# Designing a minibinder for an Arthrobacter MarR-type protein

How do you cover a greasy patch that has charged side chains all around it? Burying nonpolar surface is favorable, but any charge buried along with it needs a partner to replace the water it loses. That is the problem posed by this site on an HTH marR-type domain-containing protein from Arthrobacter.

Target sequence: MTTTTSTPAAGKRANNTASSAAGPATSPATGTSDQASNQDSLDVTGQSGRPFSSSDQPSGSVDGVEPRWLSEEDQRTWMALGSVLLRLPGALDAQLQRDAGISHFEYVVMAALSESPERTLRMSILAVMAESGLPRLSQVVTRLEKRGWVKRSPDPTDGRSTLATLTEDGWDKVVASAPGHVEEVRRLVFDPLTKAQLRQLNEISRRVITVIDPDDRCLR

Starting binder: PPRPPRFPVYAMIRALNAALDGDDPDAARKLLLYWISKYEDDPARSEDVRRLRRFYRENFAGR

Structure prediction before any mutation:
């Protein structure tokens, strides 16, 4: 059998393979050099050119209010990653719309149900698994219901809760959609990279997601 | 045989924590045990199973 991975692309993966002992540079998430205290604020744009020179005052200590601006090299890395984060979701969505007539989010919702006992989850739990608020999830489930792929029912153990269940047709749909989606994930992300780059991508992703979501103790 | 799609373990763990935070530990335990049992013999999921078993030890061991 050909190994077909049904795994959705990057936004759904949190695989951690392994070796936490051999970190690359041991610098803790320290940006640039050891200048004086900085403001730690998010800056998603990167900076064109740095607003100050680090050598302007060799003996005077510091401009203590300056942010830790990204170096030129770090700006290039951040913009490259940012381009992937902005463009990859739309590319995956376009493939699923073209080849299967569903959005990427619809695929994610059905995939979460397919992994669940009796293909059923409470809507509030499904929203968390699909990385969504409940209102957006409810709108999407309404569309999936109209296509016969999901149904809602009252939760018999909690009268205020609603269950979502993947139907037989929904199961058939998500299983049929998975091979083409896996091929697109390979084309977009895996094929252009070497094995060594893919191993590093796995490690990089694991390290970054752990900072974003430190309450996930199982990632250790 | 058809292969079901795979779902990332980190999202499963977020869902388990959400069930615990909503004071529904029985729902969290049932989901967790289901996923451990589903994946324990799947070599592609071996690290995921290790993560899920750790979640069990930290939240449910001895209960």
């Amino acid at each position: 059998m050909t190994t077909t991975t049904s795994t959705p692309a990057a936004g759904k993966r949190a695989n951690n393979t392994a070796s936490s002992a051999a970190g690359p540079a041991t610098s803790p998430a320290t940006g640039t050099s050891d200048q004086a205290s900085n403001q730690d604020s998010l800056d998603v744009t990167g900076q064109s050119g740095r607003p100050f020179s680090s050598s302007d005052q060799p003996s005077g200590s510091v401009d203590g209010v300056e942010p830790r601006w990204l170096s030129e090299e770090d700006q290039r890395t951040w913009m490259a990653l940012g381009s992937v984060l902005l463009r990859l979701p739309g590319a995956l969505d376009a493939q699923l719309q073209r080849d299967a007539g569903i959005s990427h989010f619809e695929y994610v919702v059905m995939a979460a149900l397919s992994e669940s006992p009796e293909r059923t989850l409470r809507m509030s739990i499904l929203a968390v698994m699909a990385e969504s608020g409940l209102p957006r999830l409810s709108q999407v489930v309404t569309r999936l219901e109209k296509r016969g792929w999901v149904k809602r029912s009252p939760d018999p153990t909690d009268g205020r809760s609603t269950l979502a269940t993947l139907t037989e047709d929904g199961w058939d749909k998500v299983v049929a959609s998975a091979p083409g989606h896996v091929e697109e994930v390979r084309r977009l992300v895996f094929d252009p990279l070497t094995k060594a780059q893919l191993r590093q991508l796995n490690e990089i992703s694991r390290r970054v997601i752990t900072v974003i979501d430190p309450d996930d103790r199982c990632l250790r | 045989p058809p292969r079901p799609p795979r779902f990332p373990v980190y999202a499963m763990i977020r869902a388990l924590n959400a069930a615990l935070d909503g004071d529904d530990p029985d729902a969290a335990r049932k989901l967790l045990l289901y996923w451990i049992s589903k994946y324990e013999d799947d070599p592609a999921r071996s690290e995921d199973v290790r993560r899920l078993r750790r979640f069990y030890r930290e939240n449910f061991a001895g209960r």

All structures here are computed, and every change in binding is predicted, not measured.

The binder has an N-terminal loop and three helices. Initially, its loop and first helix meet nonpolar target residues such as Val108, Val128 and Met129, while its second helix sits against target Glu115, Ser116 and Pro117. Each design is compared with the baseline, the best binder so far.

## Design 1

Changing Pro8 to Gln, Asp24 to Gly and Glu47 to Asn is expected to reduce affinity. Binder Pro8 rests on target Lys12 and binder Asp24 pairs with target Arg122, and neither replacement keeps its contact. Binder Asp23 takes over the salt bridge as the pose shifts, apparently without making up the loss. Position 47 has no lasting contact either way.

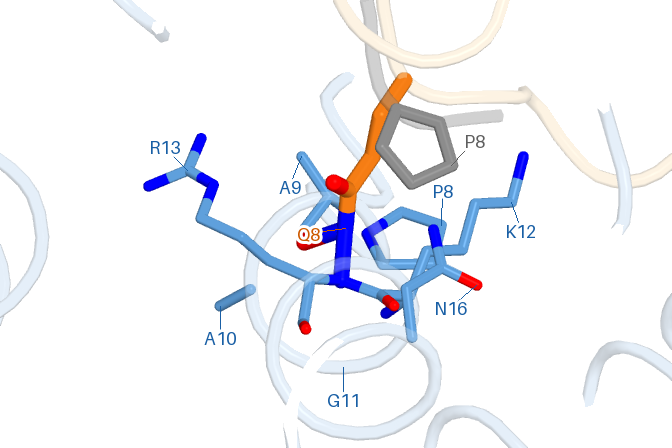
Pro8 to Gln near target Lys12 and Arg13, with the old side chain gray, the new one orange and the target blue. Dashes in these pictures mark polar contacts in a single prediction; a bond that most other predictions lack is treated as absent in the text.

## Design 2

Pro4 to Phe leaves predicted affinity essentially unchanged. This loop position trades target Trp171 for His181 and Val182, and binder Pro2 picks up the tryptophan. Binder Glu47 gains a salt bridge to target Arg206, while binder Lys38 and Arg45 lose theirs to target Glu115. Gains and losses plausibly cancel, and the starting binder remains the baseline.

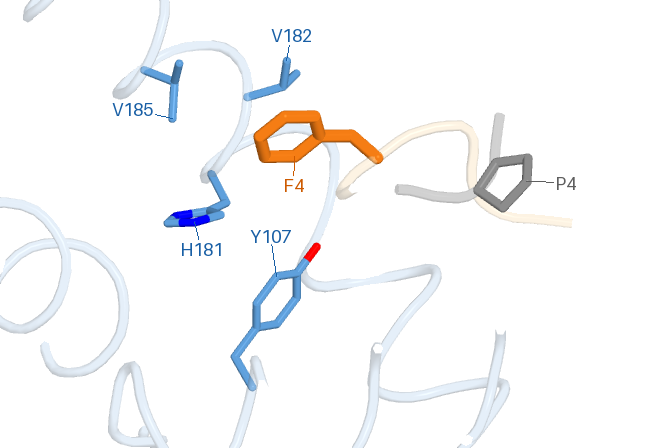
Pro4 to Phe near target His181 and Val182, with the old binder overlaid on the new pose.

## Design 3

With Tyr34 changed to Ile, the binder is predicted to bind much worse. The tyrosine in helix 2 lies across target Ser116 and Pro117, whereas isoleucine reaches only the proline. A short, branched side chain probably covers this loop less well than a flat ring. The shifted pose also brings binder Arg51 near the like charge of target Arg206.

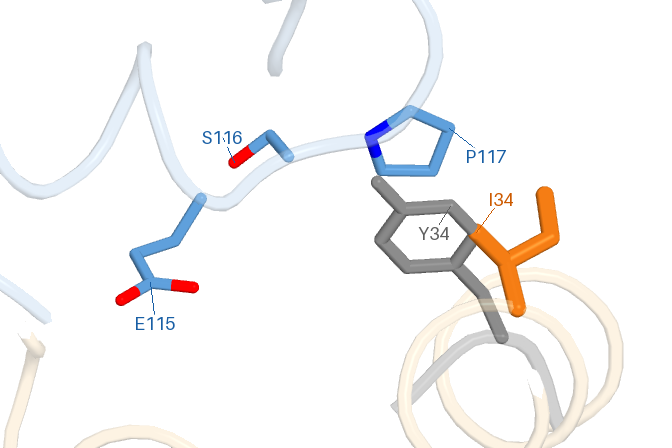
Tyr34 to Ile beside target Glu115, Ser116 and Pro117.

## Design 4

Together, Arg6 to Glu, Ala11 to Met and Arg51 to Phe are expected to enhance affinity. In the binder's loop, Arg6 only grazes the target, but Glu6 hydrogen-bonds to target His104 and His181 and lies against Tyr107 and Val108. A carboxylate is a natural acceptor for histidine donors.

In helix 1, Met11 settles against target Met129, which alanine hardly reaches. In helix 3, Phe51 meets target Asp215 and Cys218, where arginine has no stable partner. Binder Pro4 and Pro5 give up some packing as the pose moves. No single change can take the credit, and all three enter the new baseline.

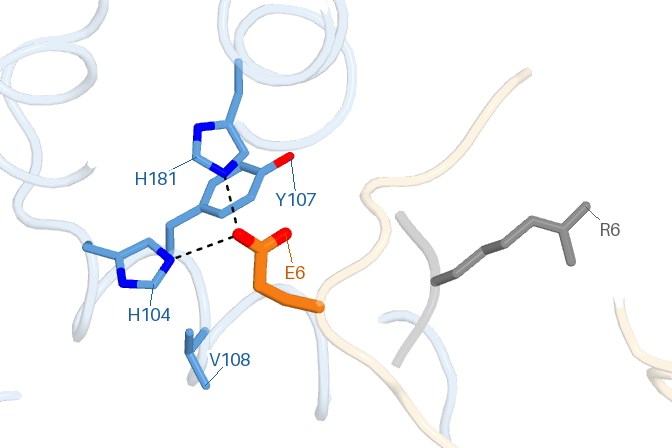
Arg6 to Glu among target His104, Tyr107, Val108 and His181, with the old binder overlaid on the new pose.

## Design 5

Next comes Phe51 to Gln, and this design is predicted to bind better. Glutamine stays against target Asp215 but lets go of Cys218. A neutral amide may suit this acidic loop better than a hydrophobic ring does. Binder Pro5 also gains packing on target His181, and binder Leu31 on target Leu121. Gln51 joins Glu6 and Met11 in the baseline.

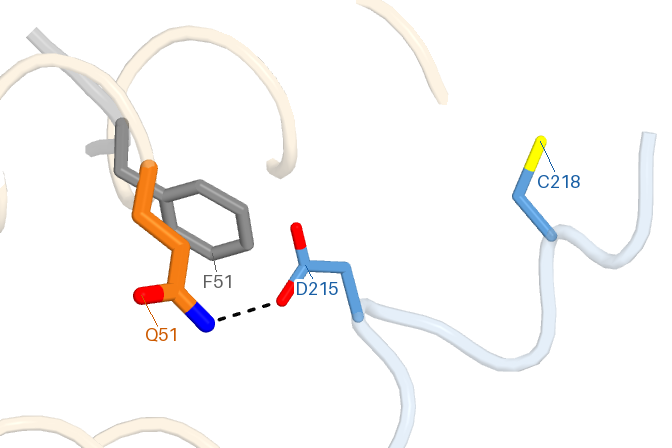
Phe51 to Gln beside target Asp215 and Cys218.

## Design 6

Combining Arg3 to Phe, Ala18 to Leu and Leu31 to Arg is expected to reduce affinity sharply. No reliable pose emerges, so only the old contacts offer clues. Binder Ala18 fits against target Val128, where leucine may lack room. Binder Leu31 covers target Pro117 and Leu121, an unpromising place for a charge. Binder Arg3 has little contact to lose.

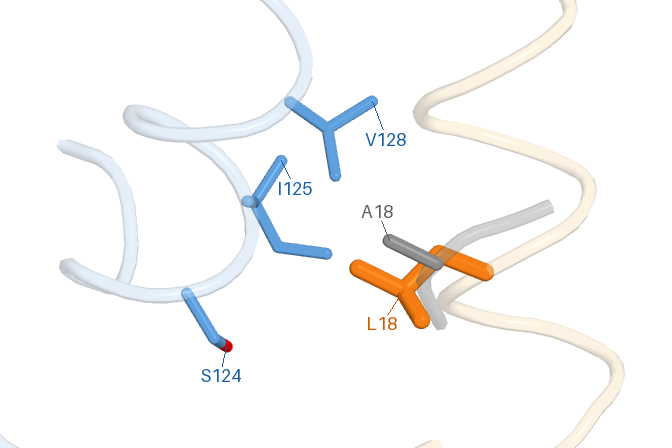
Ala18 to Leu near target Ser124, Ile125 and Val128.

## Design 7

A binder carrying Tyr34 to His, Lys38 to Leu and Asn59 to His is predicted to bind far worse. His34 keeps the tyrosine's contacts and adds a hydrogen bond to the backbone of target Glu115. Leu38 still touches that glutamate but cannot form lysine's salt bridge, probably leaving the charge less well compensated. Position 59 stays unengaged, and in the shifted pose binder Glu6 loses its hydrogen bond with target His104.

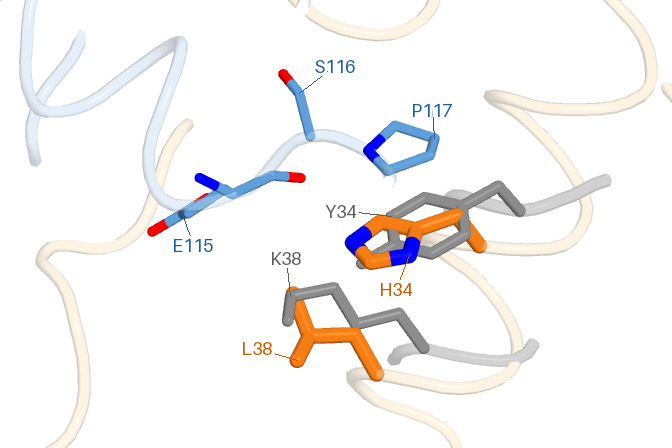
Tyr34 to His and Lys38 to Leu around target Glu115, Ser116 and Pro117.

## Design 8

Tyr10 to Val, Trp35 to Tyr and Asn59 to Ser bring a large drop in predicted affinity. Binder position 10 leaves target Ile209 for Leu219. Binder Trp35 donates a hydrogen bond to the backbone of target Glu115, which tyrosine fails to reproduce, perhaps because its donor sits elsewhere on the ring. Ser59 merely brushes target Arg217, and binder Glu6 again loses its bond to target His104.

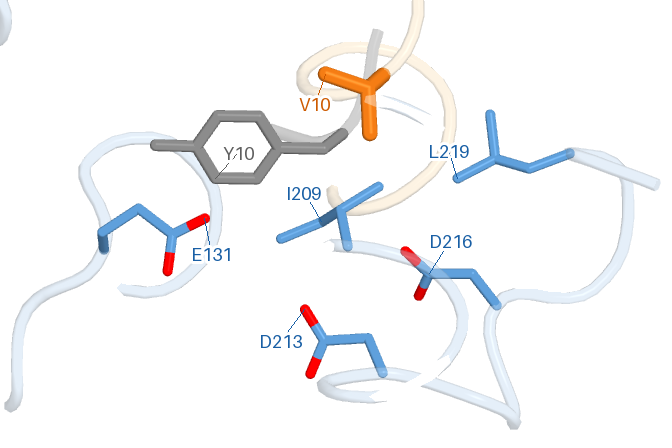
Tyr10 to Val near target Ile209 and Leu219.

## Design 9

With Pro5 to Ala, Met11 to Ile and Tyr34 to His, the design is predicted to bind worse. Ala5 loses proline's packing on target His181 and Val182, and neighboring Glu6 loses its contacts with target His104, Tyr107 and Val108. Ile11 keeps target Met129 and adds Glu131, while His34 behaves as in design 7. The loosened binder loop is the likeliest cause, though it is not tested separately here.

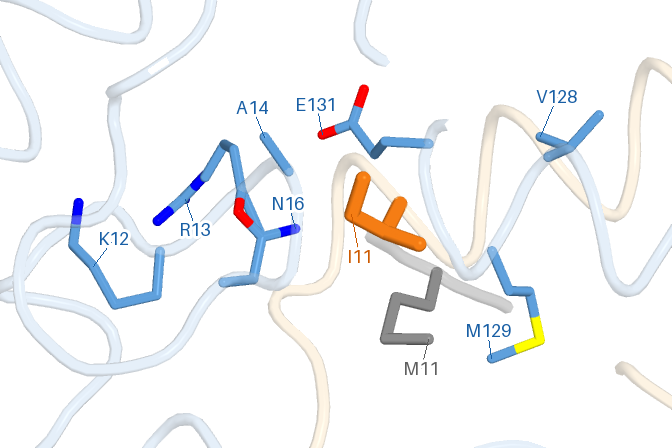
Met11 to Ile near target Val128, Met129 and Glu131.

## Design 10

Changing Asp24 to Glu, Tyr39 to Thr and Gln51 to Ser is expected to reduce affinity considerably. Glu24 keeps the salt bridge to target Arg122 but comes close to target Asp158, a like charge. Thr39 loses tyrosine's hydrogen bond to target Glu115, and Ser51 leaves target Asp215, probably because both are too short. Binder Glu6 also loses its bond to target His104.

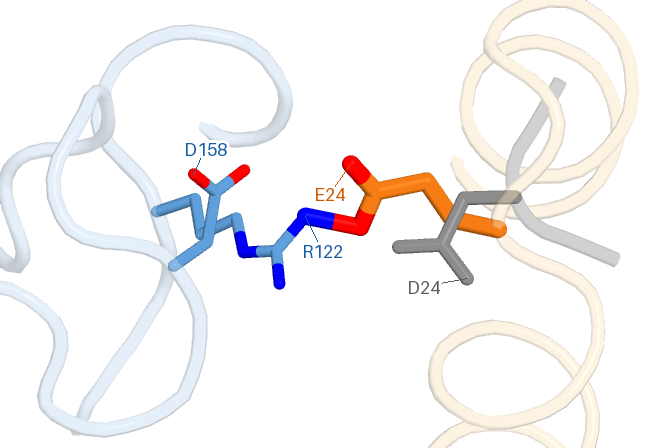
Asp24 to Glu near target Arg122 and Asp158.

## Design 11

The set of Arg14 to His, Ala15 to Asp and Tyr34 to Phe is predicted to bind much worse, and no pose can be trusted. In the baseline, binder Arg14 forms salt bridges with target Glu131 and Asp213 and hydrogen-bonds to the backbone of Val128. Histidine is shorter and mostly neutral, so it is unlikely to do the same. Asp15 would put a charge where alanine meets target Met129, while Phe34 removes only a hydroxyl.

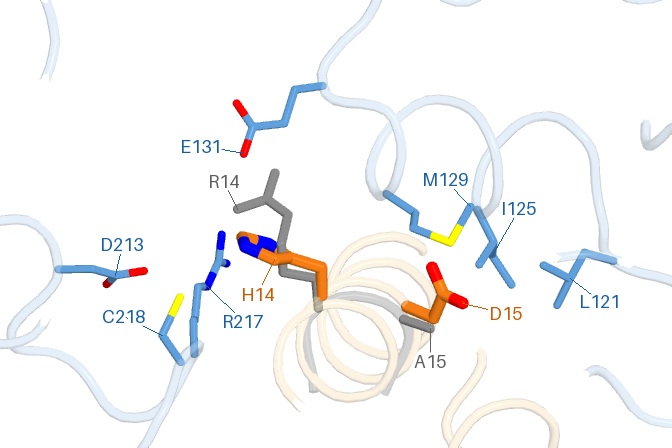
Arg14 to His and Ala15 to Asp near target Met129, Glu131 and Asp213.

## Design 12

On its own, Pro5 to Gly is expected to reduce affinity. Glycine loses the contacts with target His181 and Val182, and binder Pro4 and Glu6 slip off target Tyr107 and Val108, respectively. Proline probably supplies both a packing surface and a stiff backbone that positions its neighbors, which also fits the alanine in design 9.

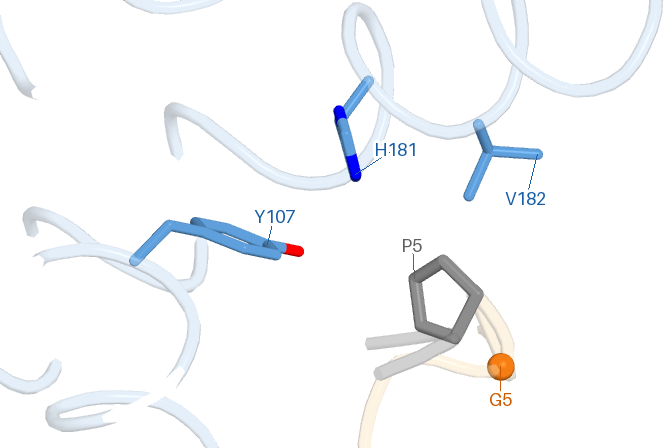
Pro5 to Gly near target Tyr107, His181 and Val182.

## Design 13

With Glu47 to Asn, Phe55 to Glu and Asn59 to Phe, predicted affinity falls steeply. Neutral Asn47 loses the salt bridge to target Arg206. Glu55 and Phe59, at previously unengaged positions, both reach target Arg217, by salt bridge and packing respectively. However, as the pose moves, binder Tyr10 leaves target Ile209 and binder Arg14 loses its salt bridge to target Asp213. The new contacts seem a poor trade for the old.

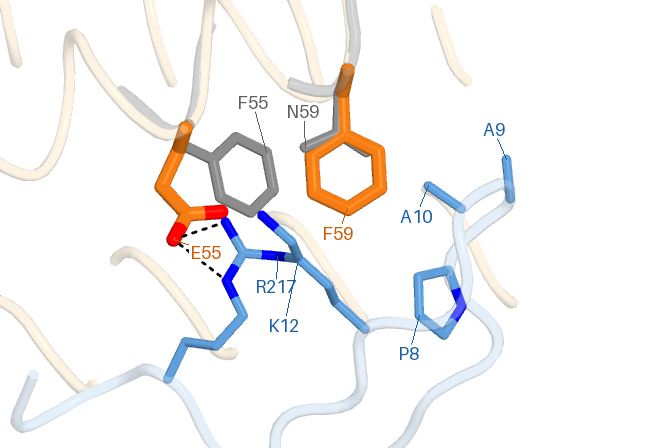
Asn59 to Phe and Phe55 to Glu with target Arg217 and Lys12, the old binder overlaid on the new pose.

## Design 14

Pro1 to Met, Glu6 to Pro and Glu58 to Arg give a design that is predicted to bind far worse. Position 1 stays free. Arg58 replaces an acid lying near target Asp216 and rests on target Arg220. Pro6 loses everything glutamate does at target His104, Tyr107, Val108 and His181, making it the main suspect. Binder Lys38 also loses its salt bridge to target Glu115.

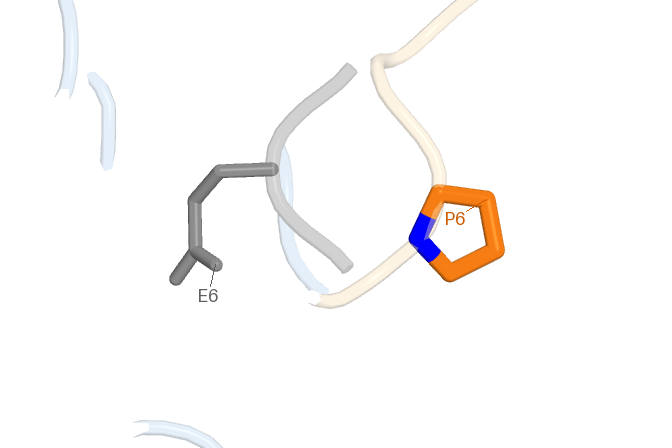
Glu6 to Pro, with the old binder overlaid on the new pose and no target residue near enough to draw.

## Design 15

Changing Tyr10 to His, Arg14 to Ser and Lys38 to Tyr is expected to reduce affinity greatly. His10 moves from target Ile209 to Cys218. Ser14 gives up arginine's salt bridges and hardly reaches target Val128, while Tyr38 touches target Glu115 without balancing its charge. Removing these positive charges from an acidic surface probably costs a lot, and binder Glu6 loses contacts as well.

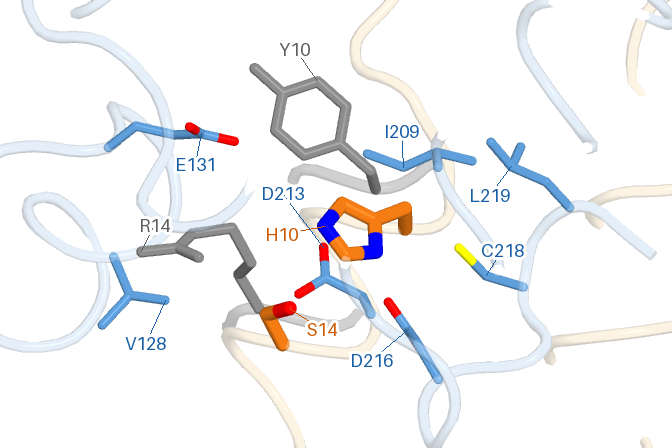
Tyr10 to His and Arg14 to Ser near target Glu131, Ile209, Asp213 and Cys218.

## What this target wants from a binder

The best binder is design 5, which carries Arg6 to Glu, Ala11 to Met and Arg51 to Gln. It has a confidently modelled interface and is predicted to bind better than the start.

Final sequence: PPRPPEFPVYMMIRALNAALDGDDPDAARKLLLYWISKYEDDPARSEDVRQLRRFYRENFAGR

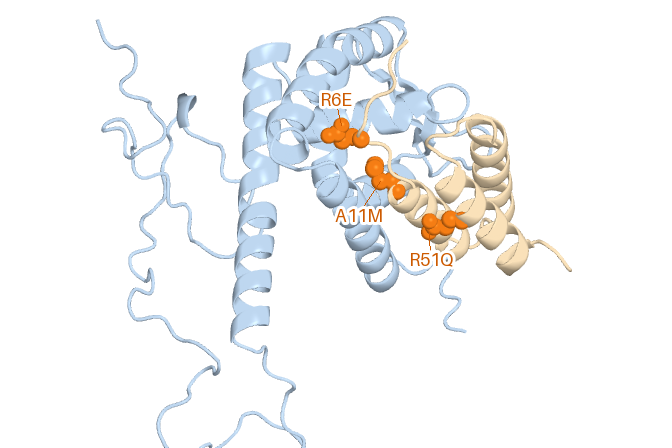
The final complex, with the target pale blue, the binder pale orange and the side chains that differ from the start as orange spheres.

In the binder's loop, the predictions favor a rigid Pro5 on target His181 and Val182, followed by an acceptor, Glu6, for target His104 and His181. They favor nonpolar binder residues over the greasy surface: Phe7, Met11 and Ala15 on target Met129, a small Ala18 on Val128, and Leu31 on Pro117 and Leu121. Aromatic rings suit binder position 34, across target Ser116 and Pro117, and position 10, on target Ile209.

Around that surface, the favored binders give target charges a partner. Target Glu115 receives binder Lys38 and Tyr39 at its side chain and Trp35 at its backbone. Binder Arg14 serves target Glu131 and Asp213, binder Asp24 and Glu47 pair with target Arg122 and Arg206, and polar Gln51 sits against target Asp215.

The predictions argue against loosening the binder's loop, shortening its polar anchors, putting charge on nonpolar patches, or trading established contacts for peripheral ones. The evidence is clearest at binder positions 5, 34 and 51, where single changes shift predicted affinity. The other preferences are inferred from contacts and grouped changes.